Side-chain changes in a minibinder against a psyllid IAP repeat protein

The target was baculoviral IAP repeat-containing protein 5.2-like from Psyllidae, possibly a single domain of it.

Target sequence: MESTTTLAKFREILTPYLNANERKATKMMFYRNRLKSFSSWPFSSTDKCTPENMATAGFYSISKLRNDTSVKCFCCLKELDGWESMDDPWEEHKRHQKDCPYIKLNTVEQQWTLEEWIDLQQAMAVKLLEIRLKSDLENLESQLDMKQNQLQKERRKRRK

Starting minibinder sequence: MTNQEAMDFIDQTFEDNLEELEELAEEVMAMSDDEVEELSEETIAELNDVRRNAKEYTDEVLNEMALIIIKLQVIADVLEERAEERKQ

Backbone model:
């Protein structure tokens, strides 16, 4: 009896995985999808911090407001903000997350082998699962406090 | 291999194993936190074992790896749903 309601909920959870083109977890793996996320980005072709360079560095925009420069890596899930026009997205990503599997792979998307693609998918899945398993109310509150402090430090460094 | 070929491979893996993936989601929804943690560790260990034992990454090995990776993603998504239900 409860299985009908439970099954319907499970089908809703699984719907993104029934069609790889619709899966959120893998959509941002592709350059073209990351590039589309920067439609309101404040920097352009005369800057280093361009949408193209951001997407190449593995970032997509998670901005909620105009001039909000918050971005997230599709692979390591690192969030950065406070971008300035002459920041180099690849070098900033490497500086903040030298062990990011995407940064370490350092190959163009069109040349990935299936093995390399699978390696990135594994890294993404393991990272996401790690975050979910460690999440609880107390730990989540502590992580939010630490992240807020880290973001403040990163903003100060980016002011230069 | 092109990115479209990689996506088609993953789509086929989902389609071929849909029933198994649905069963996994039902099982994880009903598991205790300790059981899900153990399953997650076993699933990660299985993936690492496949990679360590493979002499080359044949299509069969890659299909097996893709399925295990998909299972990790399913577990993660069910855990998120469980956490949201507990807040209610």
């Amino acid at each position: 009896m409860e299985s009908t309601t439970t099954l319907a909920k499970f089908r809703e959870i699984l719907t993104p995985y029934l069609n790889a083109n619709e899966r959120k977890a893998t959509k941002m793996m592709f350059y073209r999808n990351r590039l589309k996320s920067f439609s309101s980005w404040p920097f352009s072709s005369t800057d280093k911090c361009t949408p193209e360079n951001m997407a190449t560095a593995g970032f997509y925009s998670i901005s909620k407001l105009r001039n909000d420069t918050s971005v997230k890596c599709f692979c390591c899930l690192k969030e950065l903000d406070g971008w300035e026009s002459m920041d180099d997205p690849w070098e900033e990503h490497k500086r903040h997350q030298k062990d990011c599997p995407y940064i370490k792979l350092n190959t163009v998307e069109q040349q990935w082998t299936l093995e390399e693609w699978i390696d990135l998918q594994q890294a993404m899945a393991v990272k996401l699962l790690e975050i979910r398993l460690k999440s609880d109310l107390e730990n989540l509150e502590s992580q939010l406090d630490m992240k807020q402090n880290q973001l403040q430090k990163e903003r100060r460094k980016r002011r230069k | 291999m092109t990115n479209q070929e990689a996506m088609d491979f993953i789509d086929q893996t989902f389609e071929d194993n849909l029933e198994e993936l649905e069963e996994l989601a039902e099982e994880v929804m009903a598991m205790s936190d300790d059981e899900v943690e153990e399953l997650s560790e076993e699933t990660i260990a299985e993936l690492n074992d496949v990679r360590r034992n493979a002499k080359e990454y044949t299509d069969e090995v890659l299909n097996e790896m893709a399925l295990i990776i998909i299972k990790l993603q399913v577990i993660a998504d069910v855990l998120e749903e469980r956490a949201e239900e507990r807040k209610q």

All structures and binding effects described here were predicted by computation, not measured.

Let's talk about valine 74 to methionine, in the binder's third helix, where the valine rested against target Leu14. The mutation was predicted to hurt binding, so the starting design remained the parent sequence, the best so far and the basis for the next mutant. The mutant could not be placed reliably on the target; perhaps methionine was too long for the space.

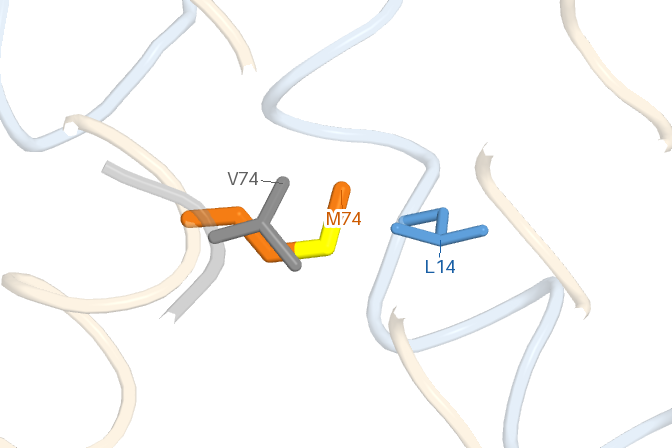
Valine 74 to methionine beside target Leu14, with the old side chain gray, the new one orange and the target blue. The close-ups each come from a single predicted structure, whose polar contacts are dashed; the description keeps to bonds found in a majority of the models.

The next mutant changed isoleucine 44 to tyrosine in the second helix, where the isoleucine only grazed target Leu129. The verdict was greatly reduced predicted binding, and the mutation was dropped. No dependable model of the complex emerged. A light contact need not mean spare room, and the aromatic ring may have crowded its neighbors.

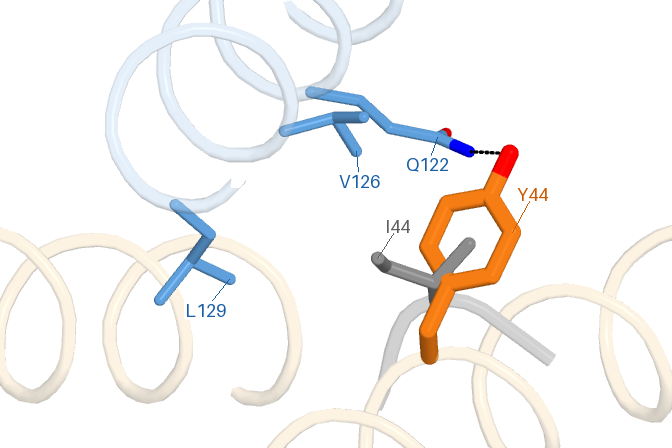
Isoleucine 44 to tyrosine, with target Gln122, Val126 and Leu129.

Isoleucine 69 to asparagine replaced a third-helix side chain that lay against target Ile118, Gln121 and Gln122. Per the predictions, it appeared neutral, and it was not kept. Asn69 hydrogen-bonded to the backbone of Ile118 and still touched Gln122, while binder Leu72 gained contact with target Ala125. These interactions may have offset the lost hydrophobic surface.

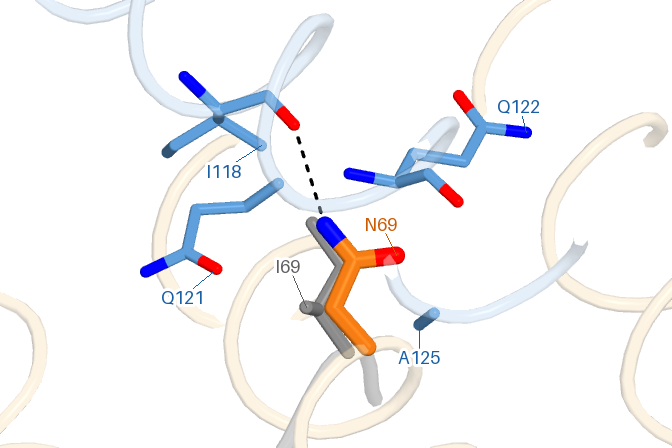
Isoleucine 69 to asparagine, with target Ile118, Gln121, Gln122 and Ala125.

Consider next isoleucine 10 to glutamine, arginine 51 to leucine and alanine 76 to phenylalanine, made together, one in each helix. Ile10 had touched target Arg23 and Trp117, Arg51 had bonded to target Asp119 and Gln122, and Ala76 had sat against target Leu128 and Leu129. The combination badly hurt predicted binding and was discarded. It gave no trustworthy pose. Lost packing, a lost salt bridge or excess bulk could each have contributed, and this mutant could not distinguish them.

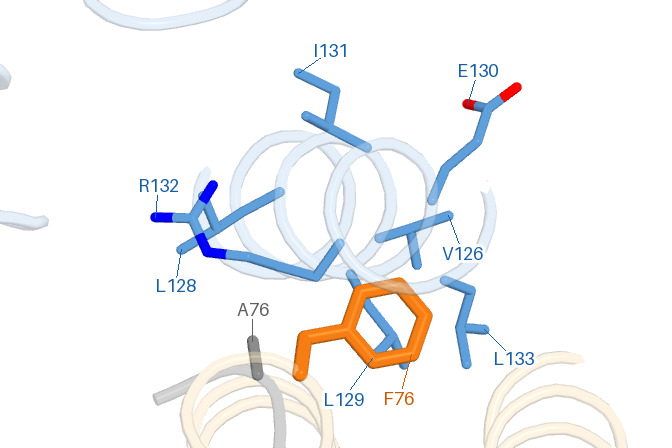
Alanine 76 to phenylalanine, overlaid on the parent's pose, with target residues including Leu128, Leu129 and Arg132.

Isoleucine 69 to methionine returned to the position facing target Ile118, Gln121 and Gln122. The computed verdict was much weaker binding, and the parent sequence stood. The mutant's placement was uncertain. Since the compact, polar asparagine had been tolerated, side-chain length probably mattered more here than hydrophobicity.

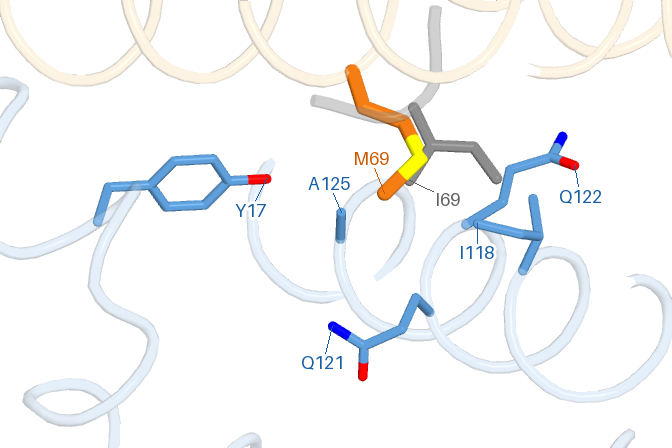
Isoleucine 69 to methionine, with target Tyr17, Ile118, Gln121, Gln122 and Ala125.

Alanine 25 to leucine enlarged a first-helix residue that touched target Phe10. In the modelling, it appeared to compromise binding, so alanine stayed. No convincing bound arrangement was found. Alanine lets helices approach closely, and leucine may have held them apart.

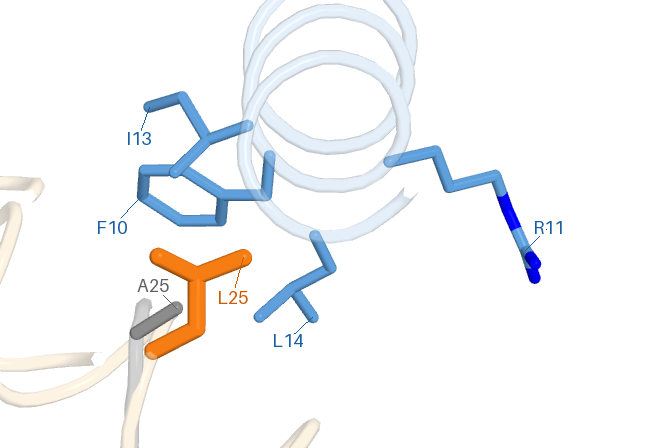
Alanine 25 to leucine, overlaid on the parent's pose, with target Phe10, Arg11, Ile13 and Leu14.

Let's turn to glutamate 85 to leucine, near the end of the third helix, where the glutamate formed a salt bridge with target Lys9. It was predicted to help binding, and this mutant became the parent sequence. Leu85 had no lasting contact with the target, but the binder shifted. Its Asp77 now met target Leu18 and its Val78 met target Tyr17, while its Ala25 and Glu26 left target Phe10 and its Met7 left target Ala20. The benefit was presumably indirect, since the leucine's own contacts did not explain it.

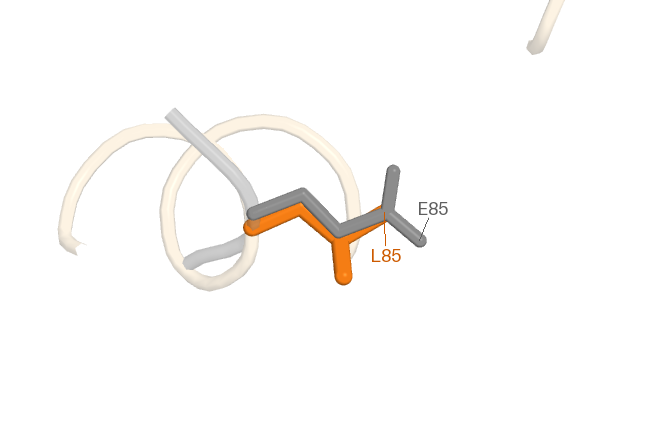
Glutamate 85 to leucine, with the previous binder overlaid on the new pose and no target residue near enough to draw.

The following mutant combined alanine 66 to phenylalanine, aspartate 77 to alanine and glutamate 81 to valine, all in the third helix. Ala66 had no consistent partner, Asp77 touched target Tyr17 and Leu18, and Glu81 also touched Tyr17. The verdict was greatly improved predicted binding, and all three entered the parent sequence.

Phe66 reached target Trp117 and Ile118, Ala77 stayed against Tyr17, and Val81 met target Phe10 and Ile13. The binder shifted again, bringing its Ala25 and Met29 against Phe10 and its Met7 against target Thr26, while a few other contacts lapsed. The ring may have filled a hydrophobic gap, and removing two acids may have lowered the cost of shedding water at the interface. This mutant alone could not apportion the credit.

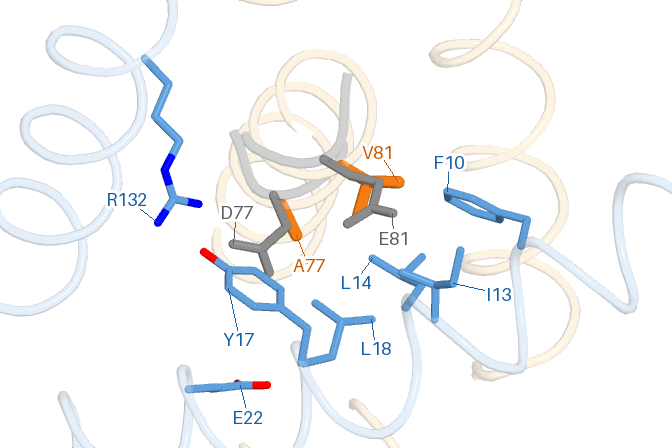
Aspartate 77 to alanine and glutamate 81 to valine, with target residues including Phe10, Ile13, Tyr17 and Leu18.

Alanine 77 to valine then added bulk at a position touching target Tyr17. By the calculations, it appeared neutral, and alanine was retained. Val77 touched the same tyrosine, while the distant binder Asn3 rearranged its hydrogen bonds. The extra methyl groups apparently found nothing new to hold.

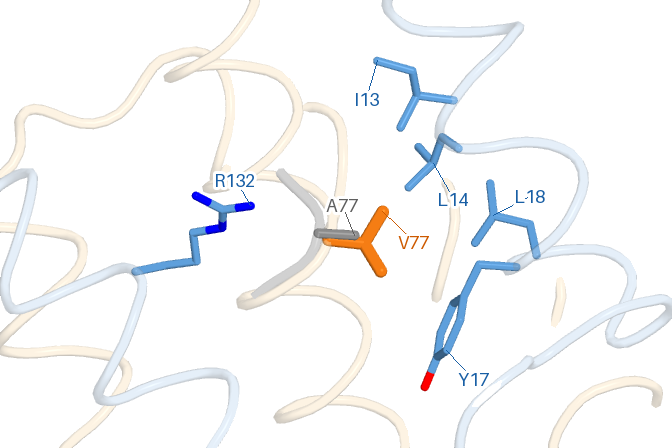
Alanine 77 to valine, with target Ile13, Leu14, Tyr17, Leu18 and Arg132.

Now take arginine 51 to phenylalanine, in the second helix. The arginine made salt bridges with target Glu115 and Asp119, hydrogen-bonded to target Gln122 and leaned on target Ile118. The mutation severely hurt predicted binding and was rejected. Phe51 lay against Ile118 and Gln122 but made none of the polar bonds, and binder Val74 lost touch with target Leu18. Packing alone seemed a poor substitute for a positive charge beside two acids.

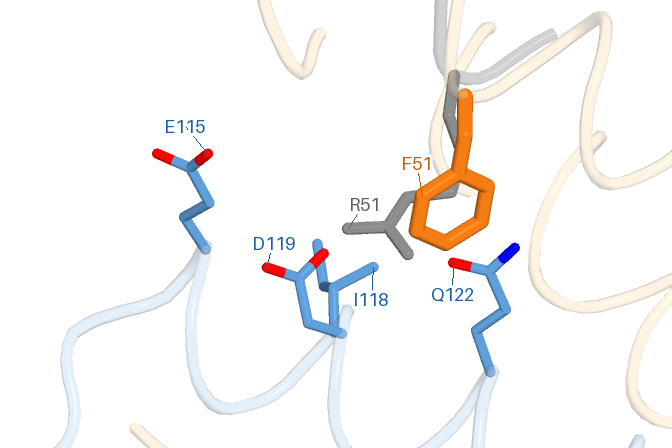
Arginine 51 to phenylalanine, with target Glu115, Ile118, Asp119 and Gln122.

Another mutant joined alanine 6 to phenylalanine, in the first helix, with leucine 72 to isoleucine and arginine 86 to serine, in the third. Ala6 had touched target Trp117, Leu72 had touched target Ala125, and Arg86 had paired with target Asp136. The verdict was essentially unchanged predicted binding, and none was carried forward. Phe6 added target Leu114 and Ile72 added target Val126 and Leu129, but Ser86 lost the salt bridge and binder Asn3 lost contacts too. Gains and losses may have cancelled.

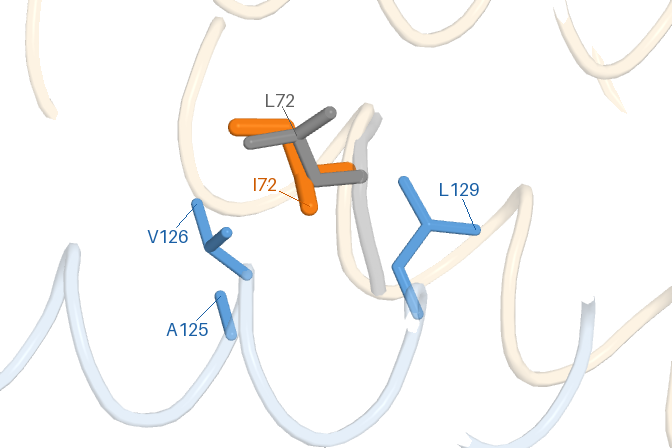
Leucine 72 to isoleucine, with target Ala125, Val126 and Leu129.

Isoleucine 75 to leucine altered a third-helix residue resting on target Leu129. Per the modelling, it appeared to make little difference, and the parent sequence stayed. Leu75 kept the same partner, with small adjustments far away around binder Asn3 and Gln4. This contact seemed to accept either branching pattern in a hydrophobic residue of that size.

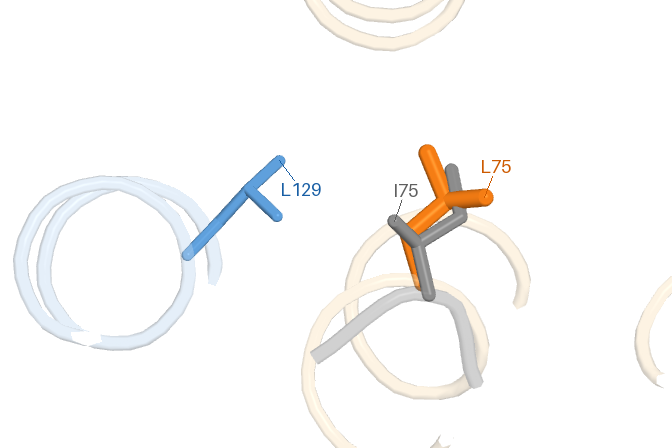
Isoleucine 75 to leucine, with target Leu129.

Let's talk about aspartate 33 to histidine, in the second helix, where the aspartate sat near another negative charge, target Asp136. The mutation helped predicted binding and joined the parent sequence. His33 hydrogen-bonded to Asp136 and nestled against it and target Leu133 and Leu137. Elsewhere, binder Val36 met Leu133, binder Ala25 met target Leu14 and binder Asp11 paired with target Arg23, although binder Ile10 left target Trp117. Exchanging a repulsion for a hydrogen bond and ring packing was the likely benefit.

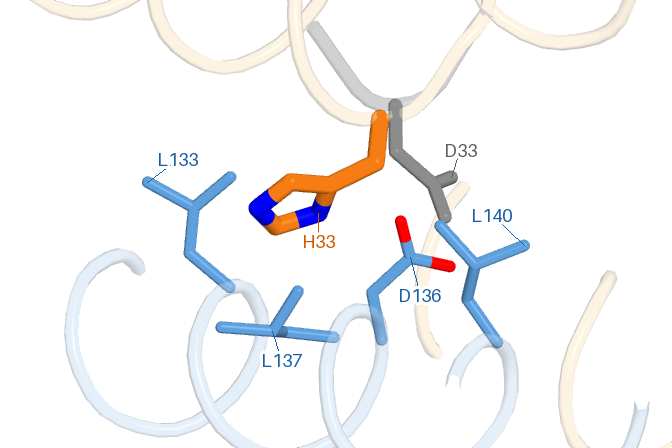
Aspartate 33 to histidine, with target Leu133, Asp136, Leu137 and Leu140.

Glutamate 80 to glycine removed a third-helix side chain that touched target Tyr17 and formed a salt bridge with target Arg132. The computed verdict was roughly unchanged binding, and glutamate was kept. Gly80 only brushed those residues, so the contacts did not account for the tolerance. Salt bridges exposed to water often contribute little, which may have applied here.

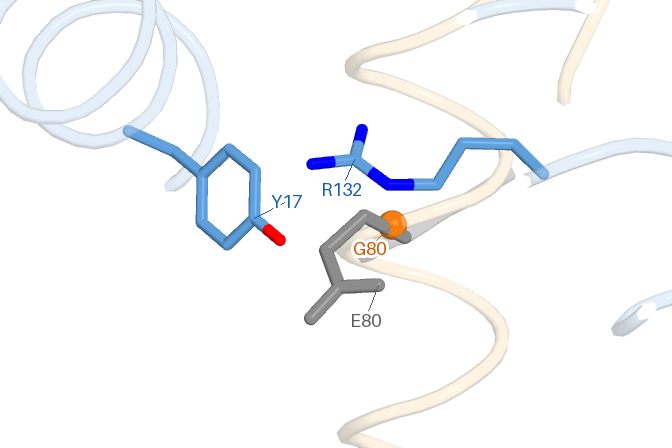
Glutamate 80 to glycine, with target Tyr17 and Arg132.

Arginine 82 to glutamate reversed a third-helix charge that had paired with target Asp136. According to the predictions, it appeared neutral, and it was not adopted. Glu82 now lay near a like charge, while binder Arg86 gained contact with target Asn139, and binder Met7 and Ala76 each lost an interaction. The nearby Arg86 may have softened the repulsion.

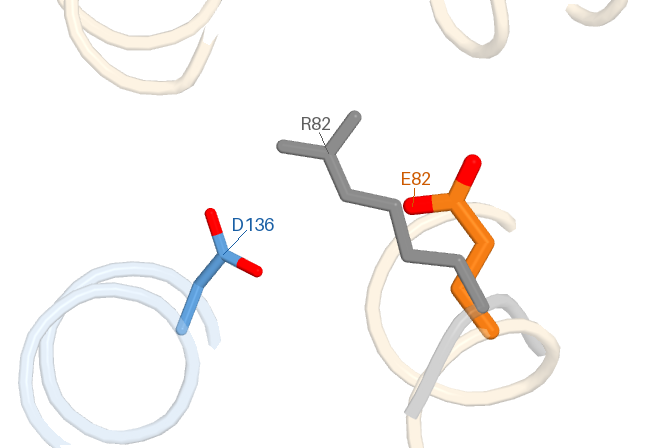
Arginine 82 to glutamate, with target Asp136.

Consider serine 40 to tyrosine, in the second helix, where the serine touched target Leu129. It did not appreciably change predicted binding, so serine remained. Tyr40 kept that contact, reached target Leu133 and hydrogen-bonded to target Glu130. However, binder Glu22 lost its salt bridge with target Arg11, and binder Val81 lost a contact it had by then made with target Tyr17. The local gains may have been paid for elsewhere.

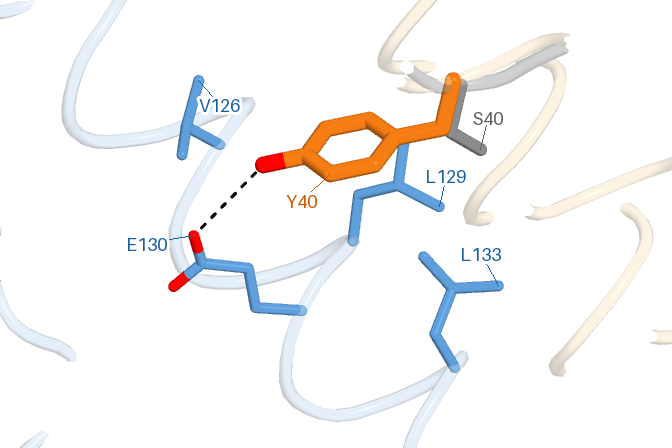
Serine 40 to tyrosine, with target Val126, Leu129, Glu130 and Leu133.

Alanine 77 to aspartate restored the starting residue where alanine now touched target Tyr17 and Leu18. The verdict was about the same predicted binding, and the parent sequence was retained. Asp77 touched only Tyr17, and hydrogen bonds changed at binder Asn3 and Ala76. With alanine, valine and aspartate all tolerated here, the earlier three-part gain probably owed more to Phe66, Val81 or both.

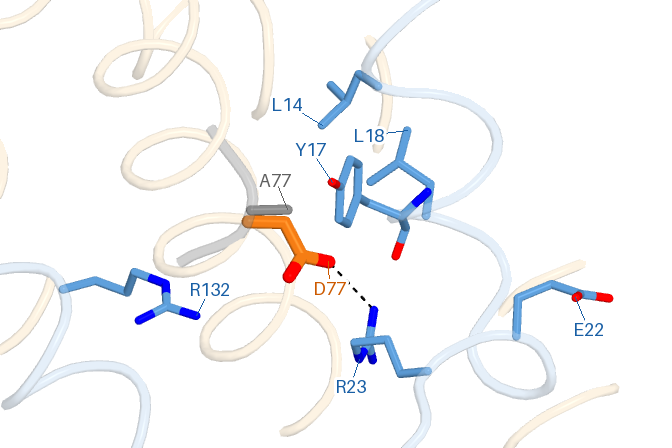
Alanine 77 to aspartate, with target residues including Tyr17, Leu18, Glu22 and Arg132.

The best design overall carried aspartate 33 to histidine, alanine 66 to phenylalanine, aspartate 77 to alanine, glutamate 81 to valine and glutamate 85 to leucine. It was predicted to bind far better than the start, with a confidently modelled interface.

Final sequence: MTNQEAMDFIDQTFEDNLEELEELAEEVMAMSHDEVEELSEETIAELNDVRRNAKEYTDEVLNEMFLIIIKLQVIAAVLEVRAELRKQ

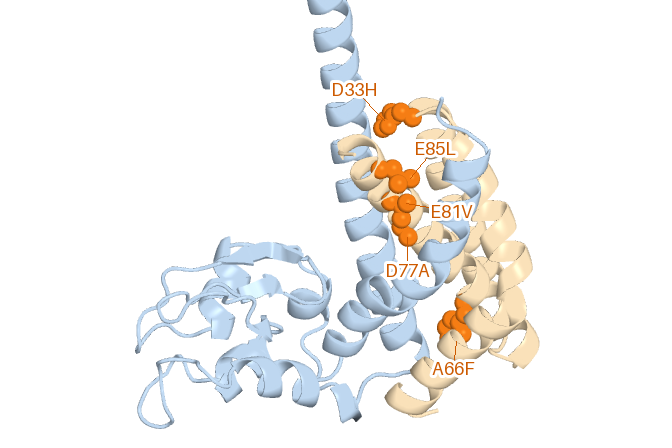
The whole final complex, with the target pale blue, the binder pale orange and the side chains that differ from the start as orange spheres.

Against this target, the predictions favored broad hydrophobic contact supported by well-placed polar groups. The clearest single-position preferences were for arginine at binder position 51, facing target Glu115, Asp119 and Gln122, and for histidine over aspartate at 33, beside target Leu133, Asp136 and Leu137. Phenylalanine at 66, against target Trp117 and Ile118, and valine at 81, near target Tyr17, were favored as part of a group. Leucine was preferred to glutamate at 85 despite having no steady partner.

The predictions tolerated the substitutions tried at binder positions 40, 75, 77, 80 and 82, so an added contact or a lost salt bridge was not in itself a reliable guide. They favored keeping alanine at 25, isoleucine at 44, a compact residue at 69 and valine at 74. The changes to avoid, by these models, were longer or bulkier side chains at those four positions and the replacement of binder Arg51 with a hydrophobic residue.